Antibody mutations against a YlxR family protein

The target is a YlxR family protein from a Chloroflexota bacterium, and the sequence used may be a single domain of it. The binder is an antibody Fv, made of heavy and light variable domains. All structures and binding effects described here are computed, and none has been measured.

Target sequence: MVLGGARGGPPRKHPVRSCVACRTARDKRELVRIVRTPDRRVVIDPTGRVAGRGAYLCADGSCWKVALQKGTITRALSTQLPPELVEHLNAGPVAREQGLGD

Starting design: VH: QVQLVESGGGLIQPGGSLRLSCAVSGFLFRYNSMTWVRQAPGKGLEWVSVIGLWGPAYYADSVVGRFTISRDNSKNTLYLQMNSLRAEDTAVYYCASMDLLRSFSGALHYWGQGTLVTVSS VL: DIQMTQSPSTLSASVGDRVTITCRASQSISNYLAWYQQKPGKAPKLLIYDASRLQSGVPSRFSGSGSGTEFTLTISSLQPDDFATYYCQQGYNFRSRTFGQGTKVDIK

Predicted structure:
Amino acid sequence: MVLGGARGGPPRKHPVRSCVACRTARDKRELVRIVRTPDRRVVIDPTGRVAGRGAYLCADGSCWKVALQKGTITRALSTQLPPELVEHLNAGPVAREQGLGD
Amino acid sequence: QVQLVESGGGLIQPGGSLRLSCAVSGFLFRYNSMTWVRQAPGKGLEWVSVIGLWGPAYYADSVVGRFTISRDNSKNTLYLQMNSLRAEDTAVYYCASMDLLRSFSGALHYWGQGTLVTVSS
Amino acid sequence: DIQMTQSPSTLSASVGDRVTITCRASQSISNYLAWYQQKPGKAPKLLIYDASRLQSGVPSRFSGSGSGTEFTLTISSLQPDDFATYYCQQGYNFRSRTFGQGTKVDIK
């Protein structure tokens, strides 16, 4: 792709990956990578350099609940997901709570 | 190195309010769940509240409705707003963090030094 | 809530002894169990996570085992620096992070 006319030269290509849930191709910086490591831990990988089987998800959380319901993350990682990751995927964006306890 | 620094503790009368802060450096704050744990003098550790990386927050029954956990990822700061304070809230309050780059284990890998809250007349 | 019960509540041991502390959960927590050391006036320090994984910088004399409902922290050869209170904590339920009541280790 050739881009002319910008000061400081043309924009550099940036990595693009697809979210496993919505299939949207996005700039890698708009995604979060989840990895099953060789020793069978599931971790968040902000660098992209953690060894293991990985999957990308939209960083804004918009598709996480659907991904959980469809099992796309479990299939991509070939592992049972930790309870805390399931909680984050299922909760999605949450408005600030007021008047808790009932 | 990782640092968690609590502040905002002090002496307050029953019914009063305090806001605790926890300034975090040396790790990726936005990618970790954050927790408040308290310890009354001479007592064990008591979980108070947790906030997930995308905002879900949960509370111990002893504080629900009175305390509010929040986070500001742009400032790498965790907060605890404590309202309607009672004598039994007297404790050292610790800020603690998971390390989701290591594990979704629920373990608290990093701890602050604690800040003392005393609720007394 | 998942209740965590430690045994014993206190113990006394000599330098060089093998020390074992147990922690029982009221329901299965798989391997989502952490152990902490706390010395007077200081914050807790993570020793073990995922039941058996040693935290970086923790001496190899500390080890953890167990799964499901019963877990063990072992100190293979007690050192003077190990005088402390030890806590287990379940990491299974994100919505409630319960701790055991603690085990105080006194060194003779």

The site combines a strand running through R41, V42, V43 and I44 with a helix bearing P83, E84, L85, E87 and H88. Nearby lie D39, P46, P82 and W64. Binder residues are always marked heavy or light, and unmarked residues belong to the target. Numbering runs sequentially along each chain and follows no antibody scheme.

In the starting design, CDR-H3 lies along the strand, with heavy F104 reaching across to the helix. CDR-H2 and CDR-L3 meet the helix, CDR-H1 rests against P46, and CDR-L2 faces D39 and R41.

1. What does heavy A57->T do in CDR-H2? The mutant is a better predicted binder than the starting design. Neither alanine nor threonine makes a lasting contact with the target, but nearby heavy W54 now packs against I44. Threonine branches close to the backbone, so it may steady the loop in a shape that seats the tryptophan more fully. This mutant becomes the best design so far, and the mutation is carried forward.

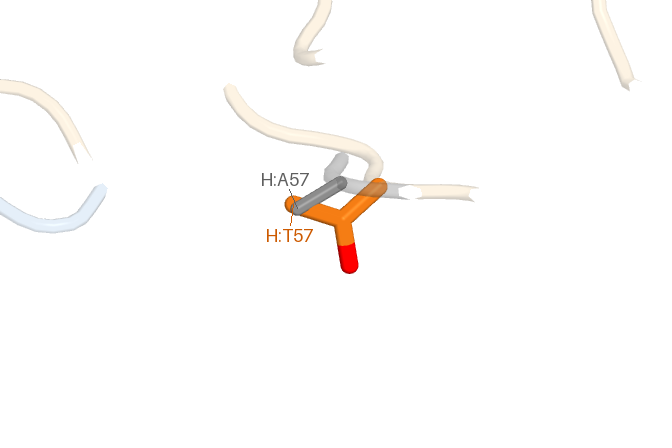
Heavy A57->T, with the old side chain in gray and the new one in orange; target residues would be blue, but none is near enough to be drawn. These views use one predicted model apiece and draw its polar contacts as dashes; some don't hold up in repeat predictions, and the text doesn't count them.

2. How does heavy W54->F, a change of aromatic ring in the same loop, affect the complex? Predicted affinity decreases. In the best design so far, the tryptophan packs against V32, I44, W64 and H88, and its backbone hydrogen-bonds to that of V94. Phenylalanine keeps W64 but otherwise lies against D60, G61 and G92, while heavy P56 loses H88. The smaller ring probably cannot span the largely nonpolar surface that the indole covers. The tryptophan stays.

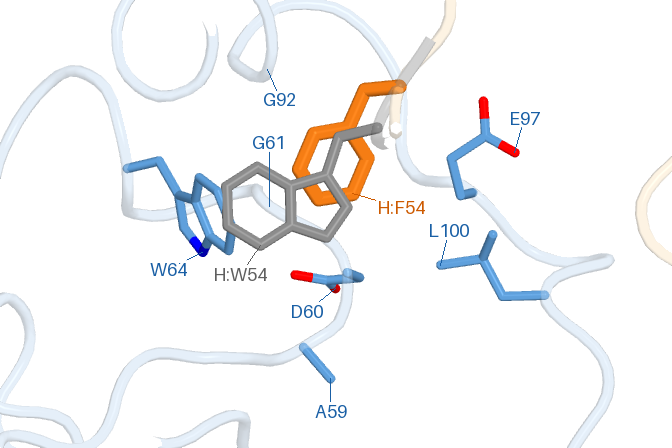
Heavy W54->F, shown with target residues including D60, G61, W64 and G92.

3. What follows from heavy S103->N in CDR-H3? The mutation is predicted to diminish binding and is not kept. Serine and asparagine both just graze V42 and V43, so the larger polar group gains nothing beside these valines. Farther away, heavy P56 loses its packing on H88 and heavy Y58 its packing on E87. The local contacts do not explain those losses.

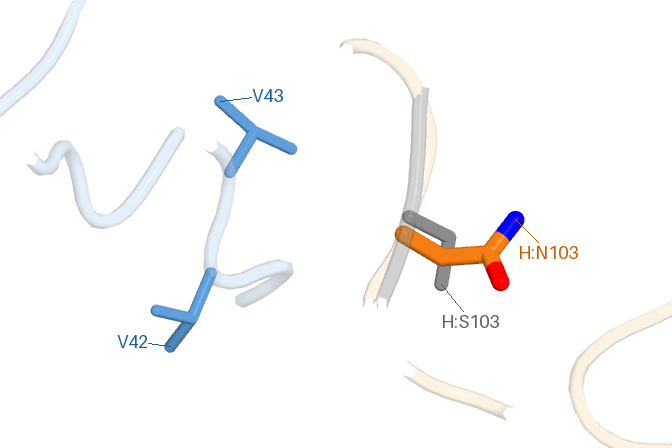
Heavy S103->N beside target V42 and V43.

4. Next door, what is the effect of heavy R102->F? This mutant is a far poorer predicted binder, so the arginine remains. Both residues hydrogen-bond to R41 through their backbone, and the contacts offer no clear reason for the drop. Arginine's charge or its tolerance of water may matter here. An unchanged backbone bond does not mean that the side chain is free to vary.

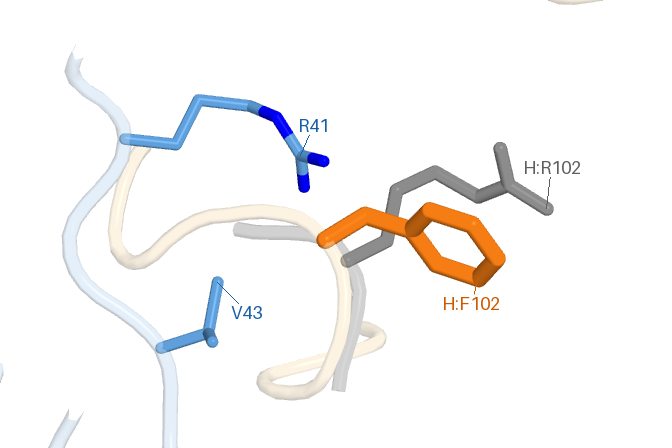
Heavy R102->F with target R41 and V43.

5. Back in CDR-H2, how does heavy W54->Q compare with the best design so far? It is predicted to destabilize the complex greatly. Glutamine leaves the tryptophan's partners V32, I44, W64 and H88, lies along A91 to V94, and hydrogen-bonds to the backbone of G92 and P93. The whole pose shifts. Heavy L101 gains a backbone hydrogen bond to R41 and heavy F104 reaches H88, but heavy L100 loses its backbone pairing with I44, and heavy P56 and heavy Y58 stop packing on H88 and E87. Together with the phenylalanine mutant, this suggests that the position needs a broad nonpolar face, which new hydrogen bonds do not replace. The mutation is dropped.

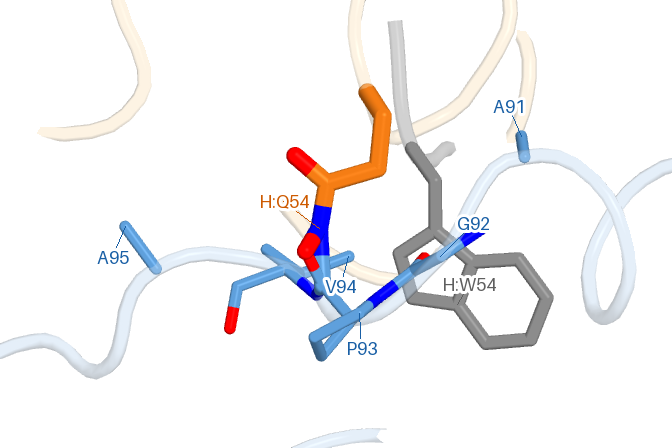
Heavy W54->Q near target A91, G92, P93 and V94, with the old binder laid onto the new pose.

6. What happens with heavy L53->F, one position earlier? Predicted binding is diminished, and leucine is retained. Phenylalanine packs on I44 and H88 and keeps the backbone hydrogen bond to H88, just as leucine does. Its neighbor heavy W54, however, loses V32, I44 and the backbone bond with V94. The bulkier ring seems to crowd the tryptophan out of place.

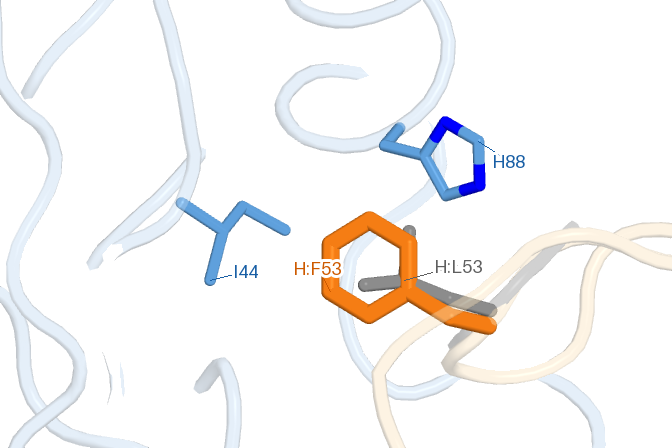
Heavy L53->F with target I44 and H88.

7. In CDR-H1, what comes of heavy Y31->L? The result is a poorer predicted binder. Both side chains pack against P46, but with leucine, heavy W54 loses I44 and its bond to V94, and heavy P56 loses H88. Aromatic rings stack well on proline, and the tyrosine may also help hold the adjacent CDR-H2 in position. The best design so far is unchanged.

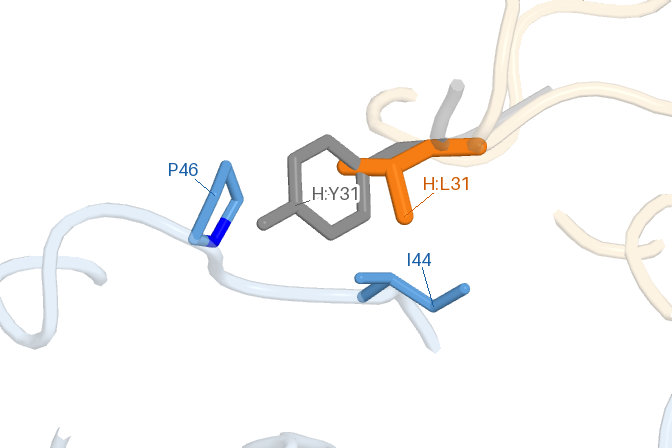
Heavy Y31->L with target I44 and P46.

8. How does the complex respond to heavy F104->L in CDR-H3? Predicted affinity decreases sharply. Phenylalanine sits between strand and helix, against V42, V43, I44, P82, E84 and L85. Leucine reaches only V43, I44 and P82. The backbone hydrogen bonds from heavy L53 to H88 and from heavy L100 to I44 also disappear, as does the packing of heavy L101 on P46. Nonpolar character alone appears insufficient, probably because it takes the full ring to fill this space and anchor the loop. Phenylalanine stays.

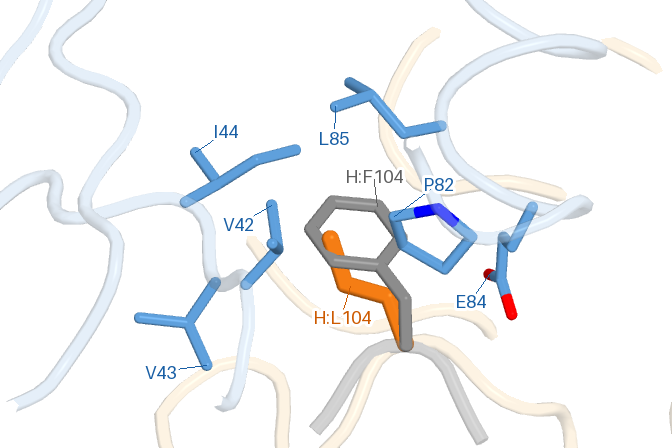
Heavy F104->L among target V42, V43, I44, P82, E84 and L85.

9. What does heavy Y58->R do opposite E87? It is predicted to destabilize the complex. The CDR-H2 tyrosine packs on E87 and hydrogen-bonds to it, whereas arginine packs there and forms a salt bridge. Meanwhile light R95 loses its own salt bridge to E87, and light F94 loses H88. The arginines likely compete for the same glutamate, so the bridge merely changes hands. The neutral tyrosine is kept.

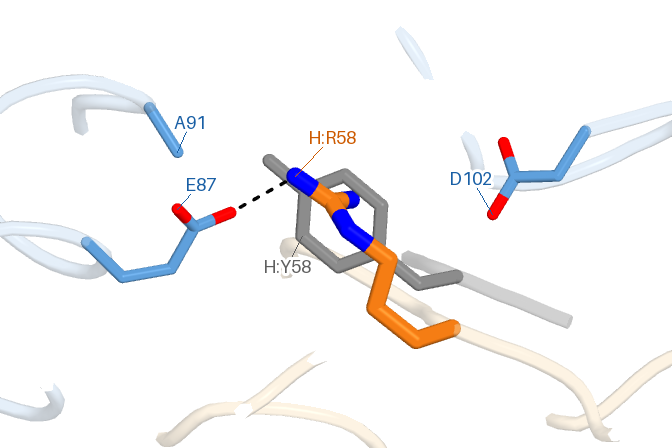
Heavy Y58->R with target E87, A91 and D102.

10. Returning to CDR-H3, what is the result of heavy F104->Q? The mutant is a much poorer predicted binder and is set aside. The modelling finds no reliable placement for it on the target, so no new contacts can be described. Glutamine lacks the ring and brings a polar amide to a mostly nonpolar space. As with leucine, the outcome fits a need for a large hydrophobic anchor.

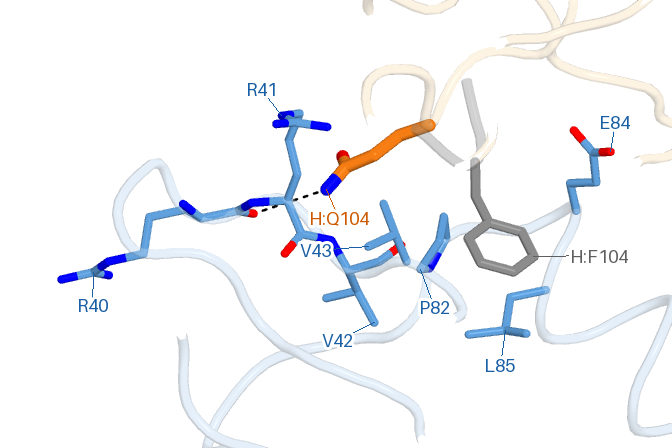
Heavy F104->Q, shown with target residues including V42, V43, P82, E84 and L85.

11. Farther along that loop, how does heavy G106->T fare? Predicted affinity falls steeply. Glycine only brushes E84, while threonine packs against it. Heavy F104 picks up I34, and heavy W54 loses I44. The added contacts evidently do not compensate: the loop may need a backbone shape that glycine allows, or there may be too little room beside E84. Glycine remains.

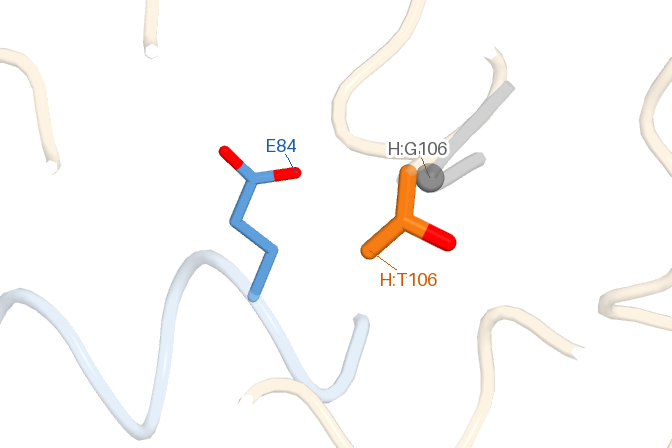
Heavy G106->T next to target E84.

12. In CDR-L3, what is the effect of light R95->H? The mutation is predicted to diminish binding greatly and is discarded. Histidine still packs on E87, but an ordinary hydrogen bond replaces arginine's salt bridge, and heavy L53 loses its backbone bond to H88. Histidine is shorter and mostly uncharged at neutral pH, which probably makes it a weaker partner for the glutamate. The heavy Y58->R mutant loses this same bridge.

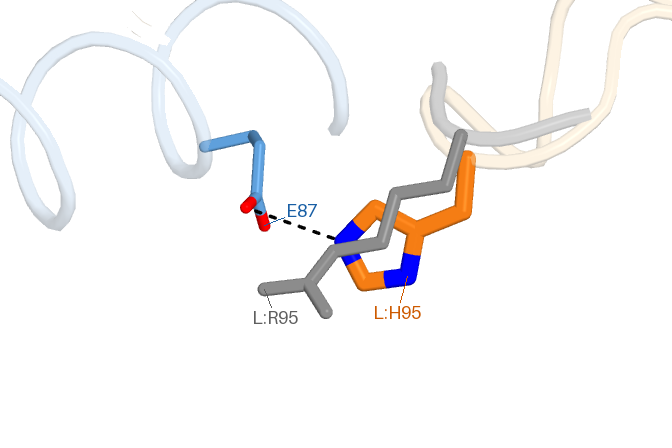
Light R95->H facing target E87.

13. What follows when heavy G52->A adds a methyl group to CDR-H2? The complex is predicted to be strongly destabilized. Glycine lightly touches H88, whereas alanine has no stable target contact. Heavy L53 loses both its packing and its backbone hydrogen bond with H88, and heavy P56 parts from H88 too. Even a methyl group seems enough to alter the loop or hold it off the helix, so glycine is kept.

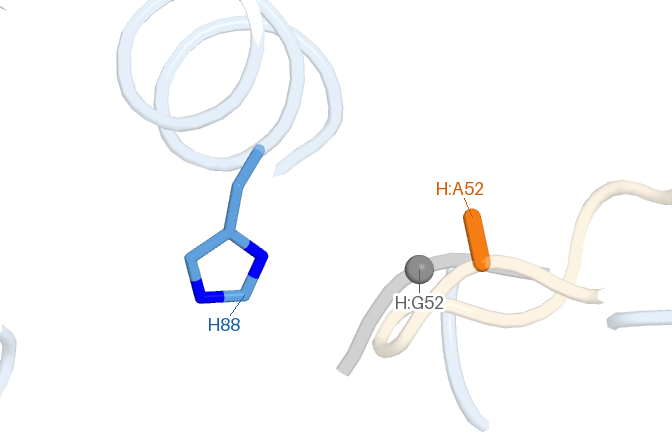
Heavy G52->A near target H88.

14. How does the charge reversal light R53->D in CDR-L2 turn out? It gives a far poorer predicted binder. Arginine forms a salt bridge with D39 and hydrogen-bonds to its backbone, while packing against R41 despite their like charges. Aspartate gives up D39 and bridges to R41, as light D50 now does too. Heavy R102 loses its backbone bond to R41, and heavy W54 loses I44. The hold on D39 may be worth more than the new charge pairs, which may also draw R41 away from CDR-H3. Arginine stays.

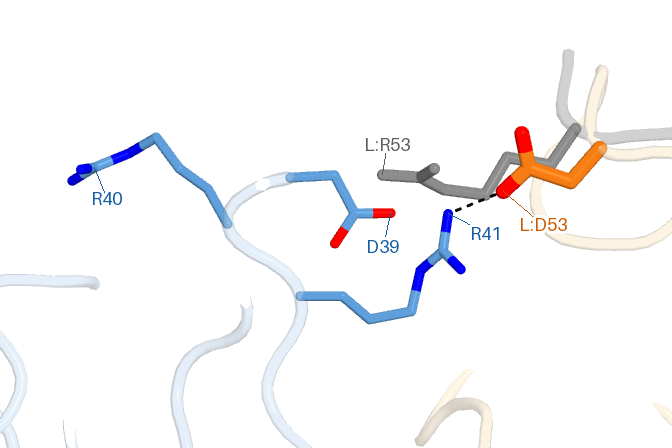
Light R53->D with target D39, R40 and R41.

15. What does heavy M98->E do near the base of CDR-H3? It is predicted to boost binding. In the best design so far, methionine makes only glancing contact with E84, and glutamate puts a negative charge near that acidic residue. Such a pair would ordinarily repel, so the contacts do not explain the gain. One possibility is that nearby light R97, which bridges to E84, offsets the charge. The mutation is kept.

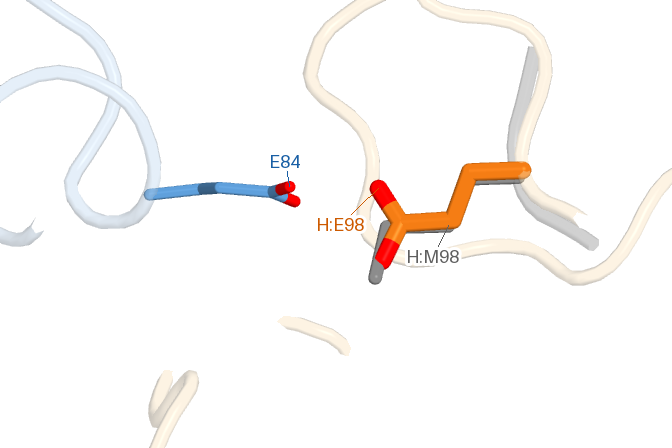
Heavy M98->E beside target E84.

The best design overall carries heavy A57->T and heavy M98->E. It is a far better predicted binder than the starting design, and its interface is modelled with confidence.

Final design: VH: QVQLVESGGGLIQPGGSLRLSCAVSGFLFRYNSMTWVRQAPGKGLEWVSVIGLWGPTYYADSVVGRFTISRDNSKNTLYLQMNSLRAEDTAVYYCASEDLLRSFSGALHYWGQGTLVTVSS VL: DIQMTQSPSTLSASVGDRVTITCRASQSISNYLAWYQQKPGKAPKLLIYDASRLQSGVPSRFSGSGSGTEFTLTISSLQPDDFATYYCQQGYNFRSRTFGQGTKVDIK

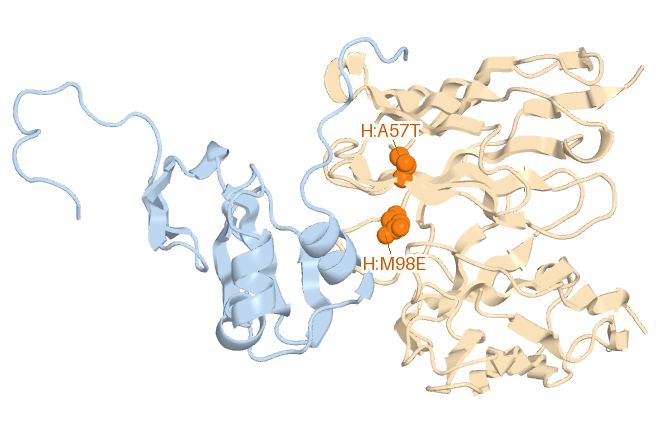
The whole final complex, with the target in pale blue, the binder in pale orange and the side chains that differ from the start as orange spheres.

Against this target, the predictions favor large aromatic anchors: phenylalanine at heavy 104, between the V42 to I44 strand and the helix, and tryptophan at heavy 54, against V32, I44, W64 and H88. They favor leucine beside the tryptophan at heavy 53 and tyrosine on P46 at heavy 31. Backbone hydrogen bonds from CDR-H3 to the strand, and from CDR-H2 to H88 and V94, run through the final interface.

For the acidic residues, the predictions favor arginine at light 53 for D39 and at light 95 for E87, with a neutral tyrosine at heavy 58. Heavy S33 and light R97 engage E84 in both the starting and final designs, though neither is varied. Threonine at heavy 57, glutamate at heavy 98, arginine at heavy 102 and serine at heavy 103 are preferred for reasons the contacts leave unclear. The predictions weigh against shrinking the anchors or making them polar, enlarging heavy L53, adding side chains at heavy G52 or heavy G106, and forming new salt bridges at the expense of existing ones.